# Fitting a minibinder to a sugar phosphatase

How does a binder cover a hydrophobic loop while accommodating the charged side chains around it? That is the problem posed by this site on D-glycero-beta-D-manno-heptose-1,7-bisphosphate 7-phosphatase.

Target: MSRSLLILDRDGVINLDSDDYIKTLDEWIPIPSSIEAIARLSQAGWTVAVATNQSGIARGYYDLAVLEAMHARLRELVAEQGGEVGLIVYCPHGPDDGCDCRKPKPGMLRQIGEHYGVDLSGIWFVGDSIGDLEAARAVDCQPVLVKTGKGVRTLGKPLPEGTLIFDDLAAVASALLQ

Starting minibinder, 68 residues: SRRERLLRMNLMYGNRVLKQHQKTAAKVERLIGEGADPEDVENAALDAAFYGEMAVDYFQRYIAVLRQ

This is the structural model for those sequences.
């Protein structure tokens, strides 16, 4: 069975992170090597899906239309380089809303696995924070930490056993495509 | 044209990231002045370094498109 599905966190992995929420399209700034990495993986036959916490919606800082504009921009940038982005799943809830989808809970990862009809075991989930790594472990995904975004801060914490560590998404893509 | 879009995009994002770099560099100075925890100073400095690298990357991409 081919492992041709990669799941990504968005903020800090694909685009620059912010401590103040990314509230407008102008505040959404891609990491150029991450866009290239997604396109490379897609062109090599990988499906690249996204699982992202977006509690700014629950807080009223932006709405779904703004979020969809950011994701349309992401798809446009990847398409410009000959690739494509698969399913993008988001959790609009705040930390106290009791949902099943907000990382570190694995609900979004399960949704992606169901959508593609694949067993998540061993599928790489790439993130920059402890919540990402914990969500991966909850469904037996391979936790992968990048040092972009909050990744260097996250390195200073106890990591789930077996976490793979890379400098950025481009390094992840290179490892998968070797 | 695709060339015109790439020139505009790389310059636009480069300038936006440079602005974030300047904000984070100022945050490092402020945290030092407040006597903040050394870990907080280090995290802000890492952010400033990362934004600086990204600004250079965008401007280098802008230059590469100009040379096409």
């Amino acid at each position: 069975m081919s492992r041709s599905l990669l799941i990504l966190d968005r903020d800090g992995v694909i685009n620059l992170d912010s401590d103040d929420y990314i509230k407008t399209l102008d505040e959404w700034i891609p990491i150029p090597s991450s866009i290239e990495a997604i396109a490379r993986l897609s062109q090599a036959g990988w499906t690249v899906a996204v699982a992202t916490n977006q509690s700014g919606i629950a807080r009223g800082y932006y709405d779904l239309a703004v979020l969809e504009a950011m994701h349309a921009r992401l798809r446009e940038l990847v398409a410009e380089q000959g690739g494509e982005v698969g399913l993008i799943v988001y959790c609009p809830h705040g930390p106290d809303d009791g949902c099943d989808c907000r990382k570190p809970k694995p609900g979004m990862l399960r949704q992606i696995g169901e959508h593609y009809g694949v067993d998540l075991s061993g599928i790489w989930f790439v993130g920059d924070s402890i919540g990402d790594l914990e969500a991966a472990r909850a469904v037996d995904c391979q936790p992968v930490l990048v040092k972009t975004g909050k990744g260097v801060r996250t390195l200073g914490k106890p990591l789930p056993e077996g976490t793979l560590i890379f400098d950025d998404l481009a390094a992840v893509a290179s490892a998968l495509l070797q | 044209s695709r060339r015109e879009r790439l020139l505009r995009m790389n310059l636009m994002y480069g300038n936006r990231v440079l602005k974030q770099h300047q904000k984070t560099a100022a945050k490092v100075e402020r945290l030092i002045g407040e006597g903040a925890d050394p870990e907080d100073v280090e995290n802000a400095a890492l952010d400033a370094a990362f934004y600086g690298e990204m600004a250079v990357d965008y401007f280098q991409r802008y230059i590469a498109v100009l040379r096409q």

All structures and binding effects here come from computation, not experiment. Each design is compared with the parent, the best variant so far, which is replaced only where stated.

## Y51W

Problem: Binder Tyr51, on helix 2, rests against target Leu16 and hydrogen-bonds to the backbone of target Asp17. Does Y51W sacrifice binding strength?

Solution: Yes, predicted strength falls sharply. Tryptophan keeps the leucine contact, but the hydrogen bond disappears and binder Val17 leaves target Leu16. The larger ring probably disturbs neighboring packing.

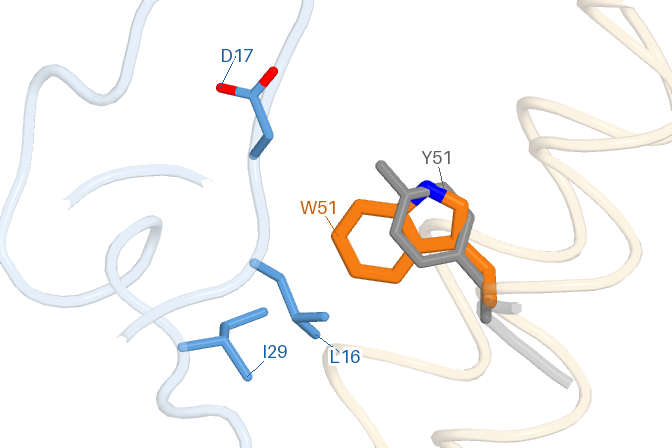
Y51W beside target Leu16 and Asp17, with the old side chain gray, the new one orange and target residues blue. Each close-up shows one of several predicted models, with close polar atoms joined by dashes; a bond that most other predictions lack is treated as absent in the text.

## R16K and Y58M

Problem: Binder Arg16 (helix 1) pairs with target Asp26 and touches Ile29. Binder Tyr58 (helix 2) meets target Pro32 and hydrogen-bonds to Pro30's backbone. Are R16K and Y58M together a help, a hindrance or neither?

Solution: A predicted hindrance. Lysine keeps the salt bridge and adds a backbone hydrogen bond to target Asp26, while methionine retains only Pro32. Neither substitution can be blamed alone.

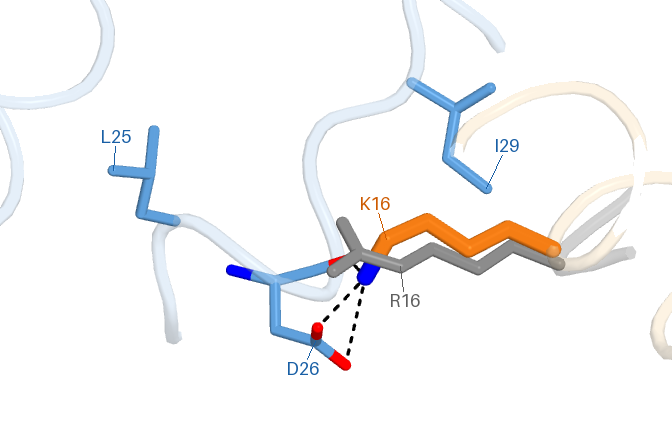
R16K beside target Leu25, Asp26 and Ile29.

## Y13Q

Problem: Binder Tyr13, on helix 1, covers target Ile29 and Pro30 and hydrogen-bonds to Arg73. How does Y13Q affect binding strength?

Solution: Computed strength decreases. Glutamine only grazes the loop and loses the hydrogen bond. Contacts also shift elsewhere, with binder Arg5 releasing target Glu80, so the cause may extend beyond local packing.

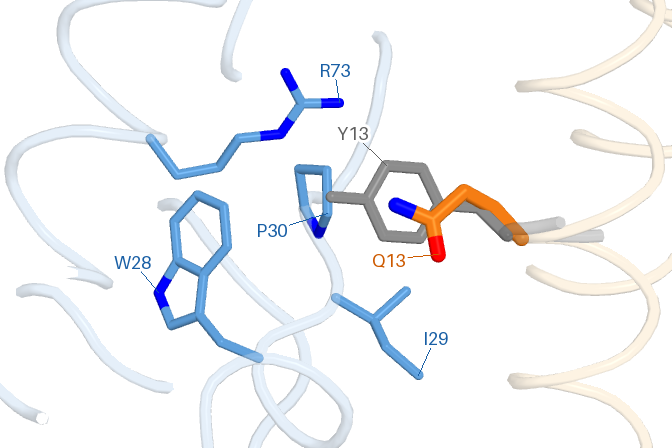
Y13Q beside target Ile29, Pro30 and Arg73.

## M9V and D57K

Problem: Binder Met9 (helix 1) brushes target Leu77, and binder Asp57 (helix 2) brushes target Pro32. Is binding lost with M9V and D57K?

Solution: Yes, modelled binding declines. Neither replacement touches the target consistently. Valine's poorer fit to helices or the charge reversal could be responsible.

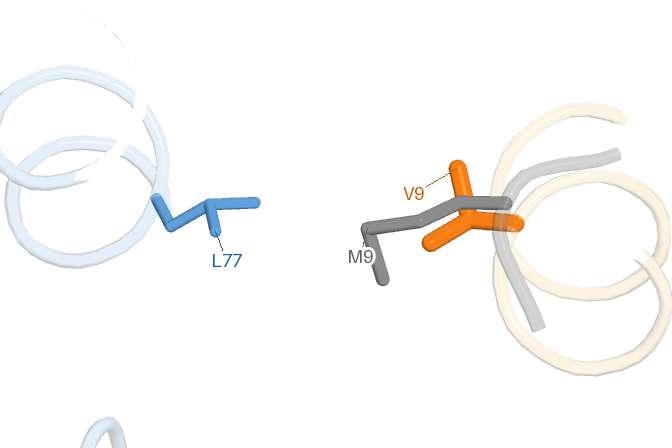
M9V beside target Leu77.

## Y13N

Problem: Binder Tyr13 contacts target Ile29, Pro30 and Arg73. Does Y13N cost binding strength?

Solution: No, predicted strength is preserved. Asparagine holds target Ile29, which binder Tyr58 now also reaches. This packing may explain why it fares better than glutamine.

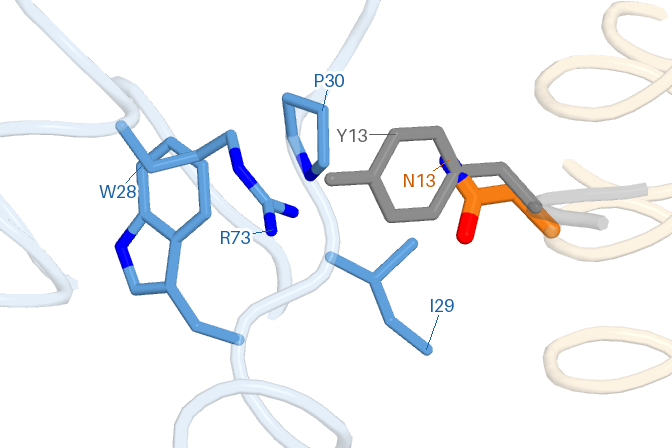
Y13N near target Ile29, Pro30 and Arg73.

## R5K and Q20L

Problem: On helix 1, binder Arg5 forms a salt bridge with target Glu80, while binder Gln20 has no lasting target contact. What is the verdict on R5K with Q20L?

Solution: A predicted help, and this design becomes the parent. Lysine keeps the bridge, and leucine finds no regular partner. The contacts neither explain the gain nor assign it to one substitution.

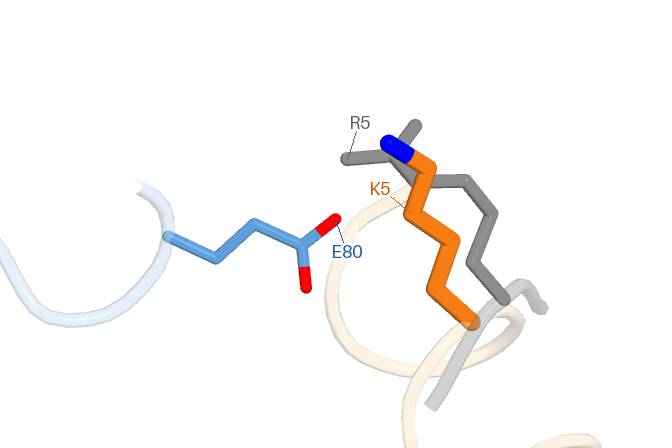
R5K beside target Glu80.

## Y51L

Problem: Binder Tyr51 engages target Leu16 and Asp17's backbone. What is the impact of Y51L?

Solution: Computed binding strength is essentially unaffected. Leucine still meets target Leu16, although binder Val17 and Leu46 lose contacts with target Leu16 and Val152, respectively. The hydrogen bond appears dispensable, pointing to bulk as tryptophan's problem.

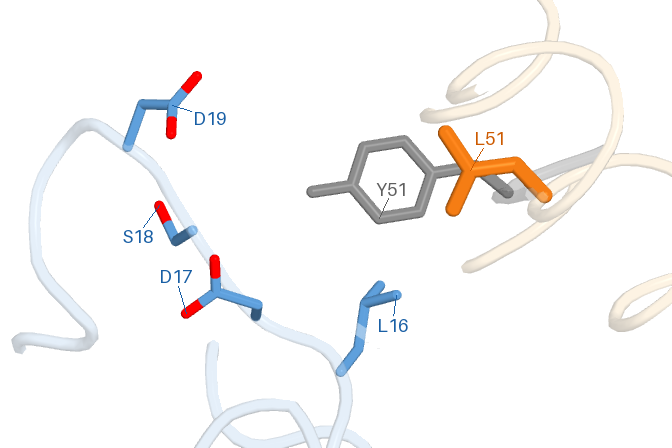
Y51L beside target Leu16 through Asp19.

## Y13W

Problem: Binder Tyr13 lies over target Ile29 and Pro30, hydrogen-bonded to Arg73. Is binding lost with Y13W?

Solution: No, it is predicted to hold. Tryptophan keeps the loop contacts and reaches target Leu77, perhaps offsetting the lost hydrogen bond.

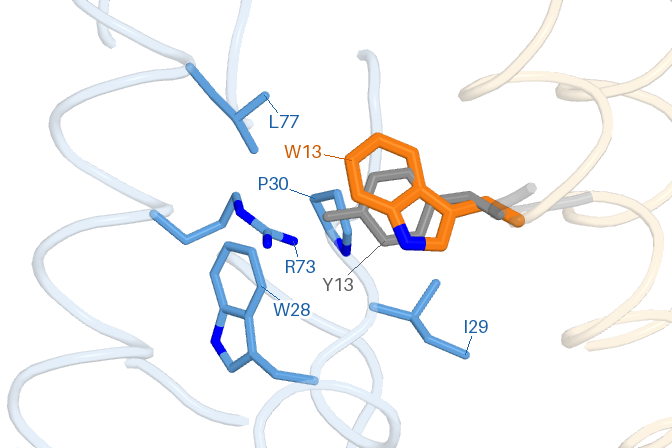
Y13W beside target Ile29, Pro30, Arg73 and Leu77.

## V17A

Problem: Binder Val17, on helix 1, sits against target Leu16 and Ile29. Does V17A help, hinder or do neither?

Solution: It helps predicted binding and joins the parent. Alanine only skims both residues, while binder Leu20 now reaches target Ile29. A smaller, helix-favoring side chain may let its neighbors settle better.

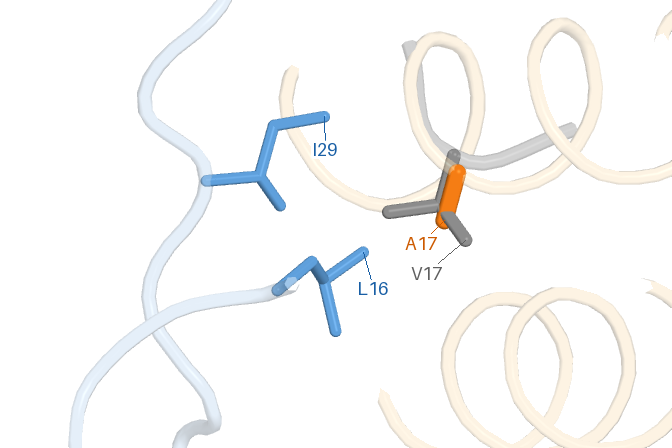
V17A beside target Leu16 and Ile29.

## R61K

Problem: Binder Arg61, on helix 2, touches target Pro32 and forms a salt bridge with Glu36. What does R61K do to binding strength?

Solution: Predicted strength decreases greatly. Lysine keeps both interactions, so local contacts do not explain the drop. Among shifts elsewhere, binder Lys5 loses target Glu80. Arginine's reach and broad guanidinium group may position the binder better.

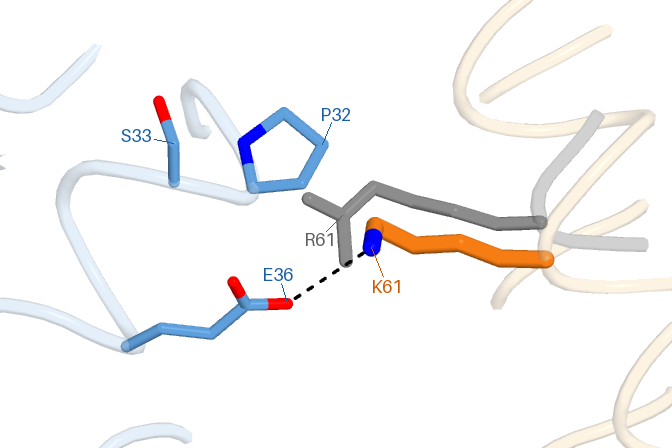
R61K beside target Pro32, Ser33 and Glu36.

## N43D

Problem: Binder Asn43, on helix 2, leans on target Arg153. Does binding suffer with N43D?

Solution: No, modelled binding is preserved. Aspartate adds a salt bridge to that arginine, but the cost of shedding water may cancel the attraction.

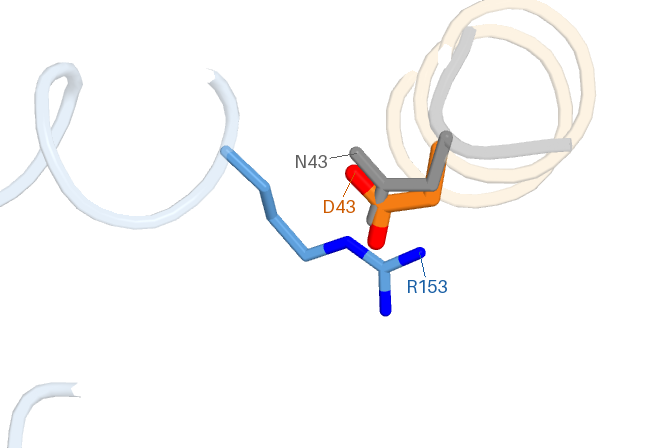
N43D beside target Arg153.

## F50Y

Problem: Binder Phe50, on helix 2, nestles among target Leu16, Ile31 and Thr148. Is binding lost with F50Y?

Solution: Yes, computed binding declines. Tyrosine keeps target Leu16 and Thr148 but loses Ile31. Its hydroxyl probably suits this largely nonpolar spot poorly.

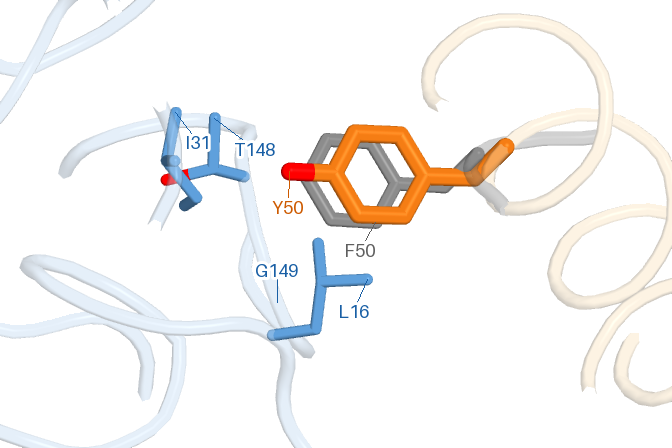
F50Y beside target Leu16, Ile31 and Thr148.

## Y58M

Problem: Binder Tyr58 meets target Pro32 and Pro30's backbone. Does Y58M alone sacrifice binding strength?

Solution: No, predicted strength is preserved. Methionine keeps target Pro32 without the hydrogen bond. This casts suspicion on R16K in the earlier pair, although the parent has since changed.

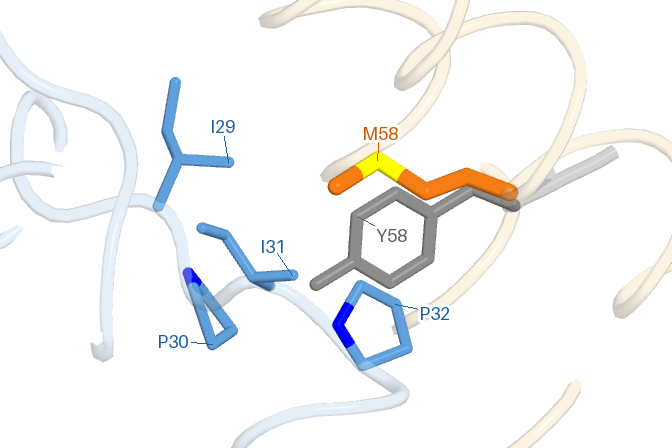
Y58M beside target Pro30 and Pro32.

## M54I

Problem: Binder Met54, on helix 2, contacts target Leu16 and Ile31. Is M54I a help, a hindrance or neither?

Solution: A predicted help, and it is carried forward. Isoleucine keeps target Leu16 and trades Ile31 for Pro32. Binder Tyr58 gains packing against target Pro30, though binder Leu20 leaves target Ile29. The stiffer, branched side chain may fit the loop better.

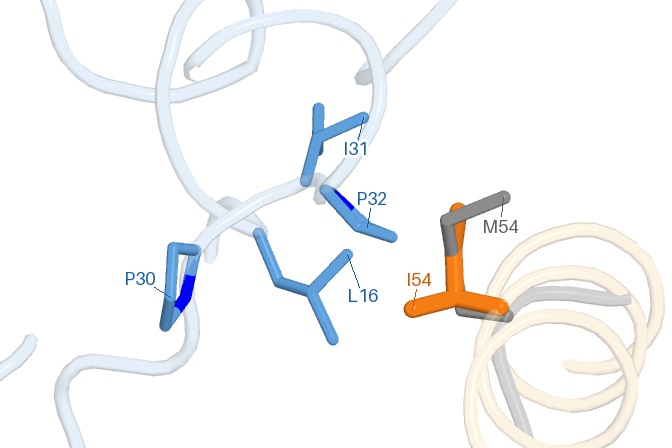
M54I beside target Leu16, Ile31 and Pro32.

## Y51N

Problem: Binder Tyr51 still touches target Leu16 and Asp17's backbone. How does Y51N affect binding strength?

Solution: Modelled strength is about the same. Asparagine scarcely reaches target Leu16, but binder Leu20 now contacts it, possibly compensating.

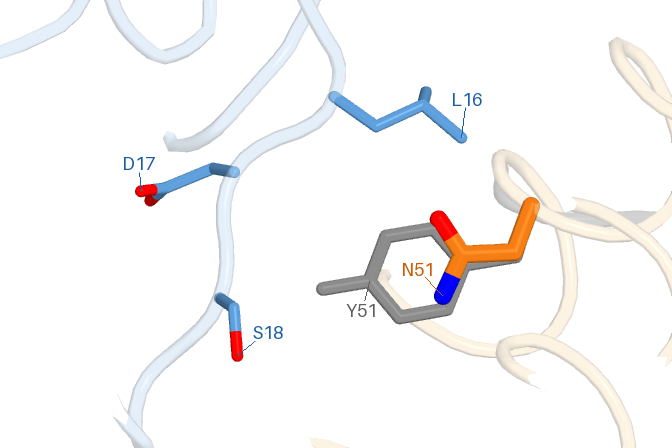
Y51N beside target Leu16, Asp17 and Ser18.

## What this target wants

The best design carries R5K, Q20L, V17A and M54I. It ranks far above the start, with a confidently predicted interface.

Final sequence: SRREKLLRMNLMYGNRALKLHQKTAAKVERLIGEGADPEDVENAALDAAFYGEIAVDYFQRYIAVLRQ

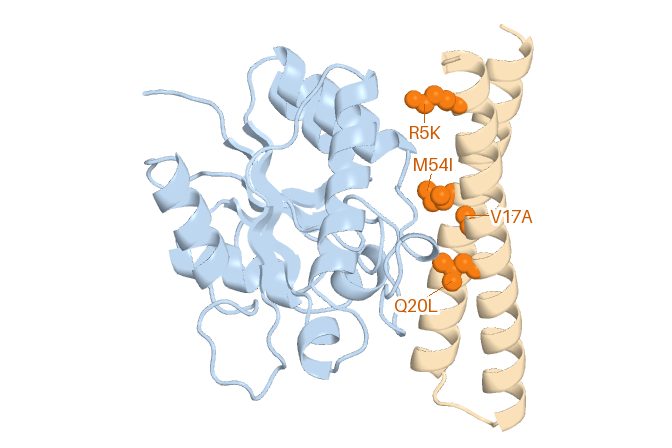
The final complex, with the target pale blue, the binder pale orange and the substituted side chains as orange spheres.

The predictions favor a closely fitted nonpolar center over target Leu16 and the Ile29 to Pro32 loop: phenylalanine at binder position 50, isoleucine at 54 and a small alanine at 17. Around it, they favor positive binder residues facing target acids, especially Arg61 opposite Glu36 and, less certainly, Arg16 opposite Asp26. Binder Lys5 and Leu20 are supported only as a pair.

Other binder positions are more forgiving: 13 accepts asparagine or tryptophan, 43 aspartate, 51 leucine or asparagine, and 58 methionine. The predictions argue most strongly against tryptophan at 51 and lysine at 61, and also against tyrosine at 50, glutamine at 13 and the pairs M9V with D57K and R16K with Y58M.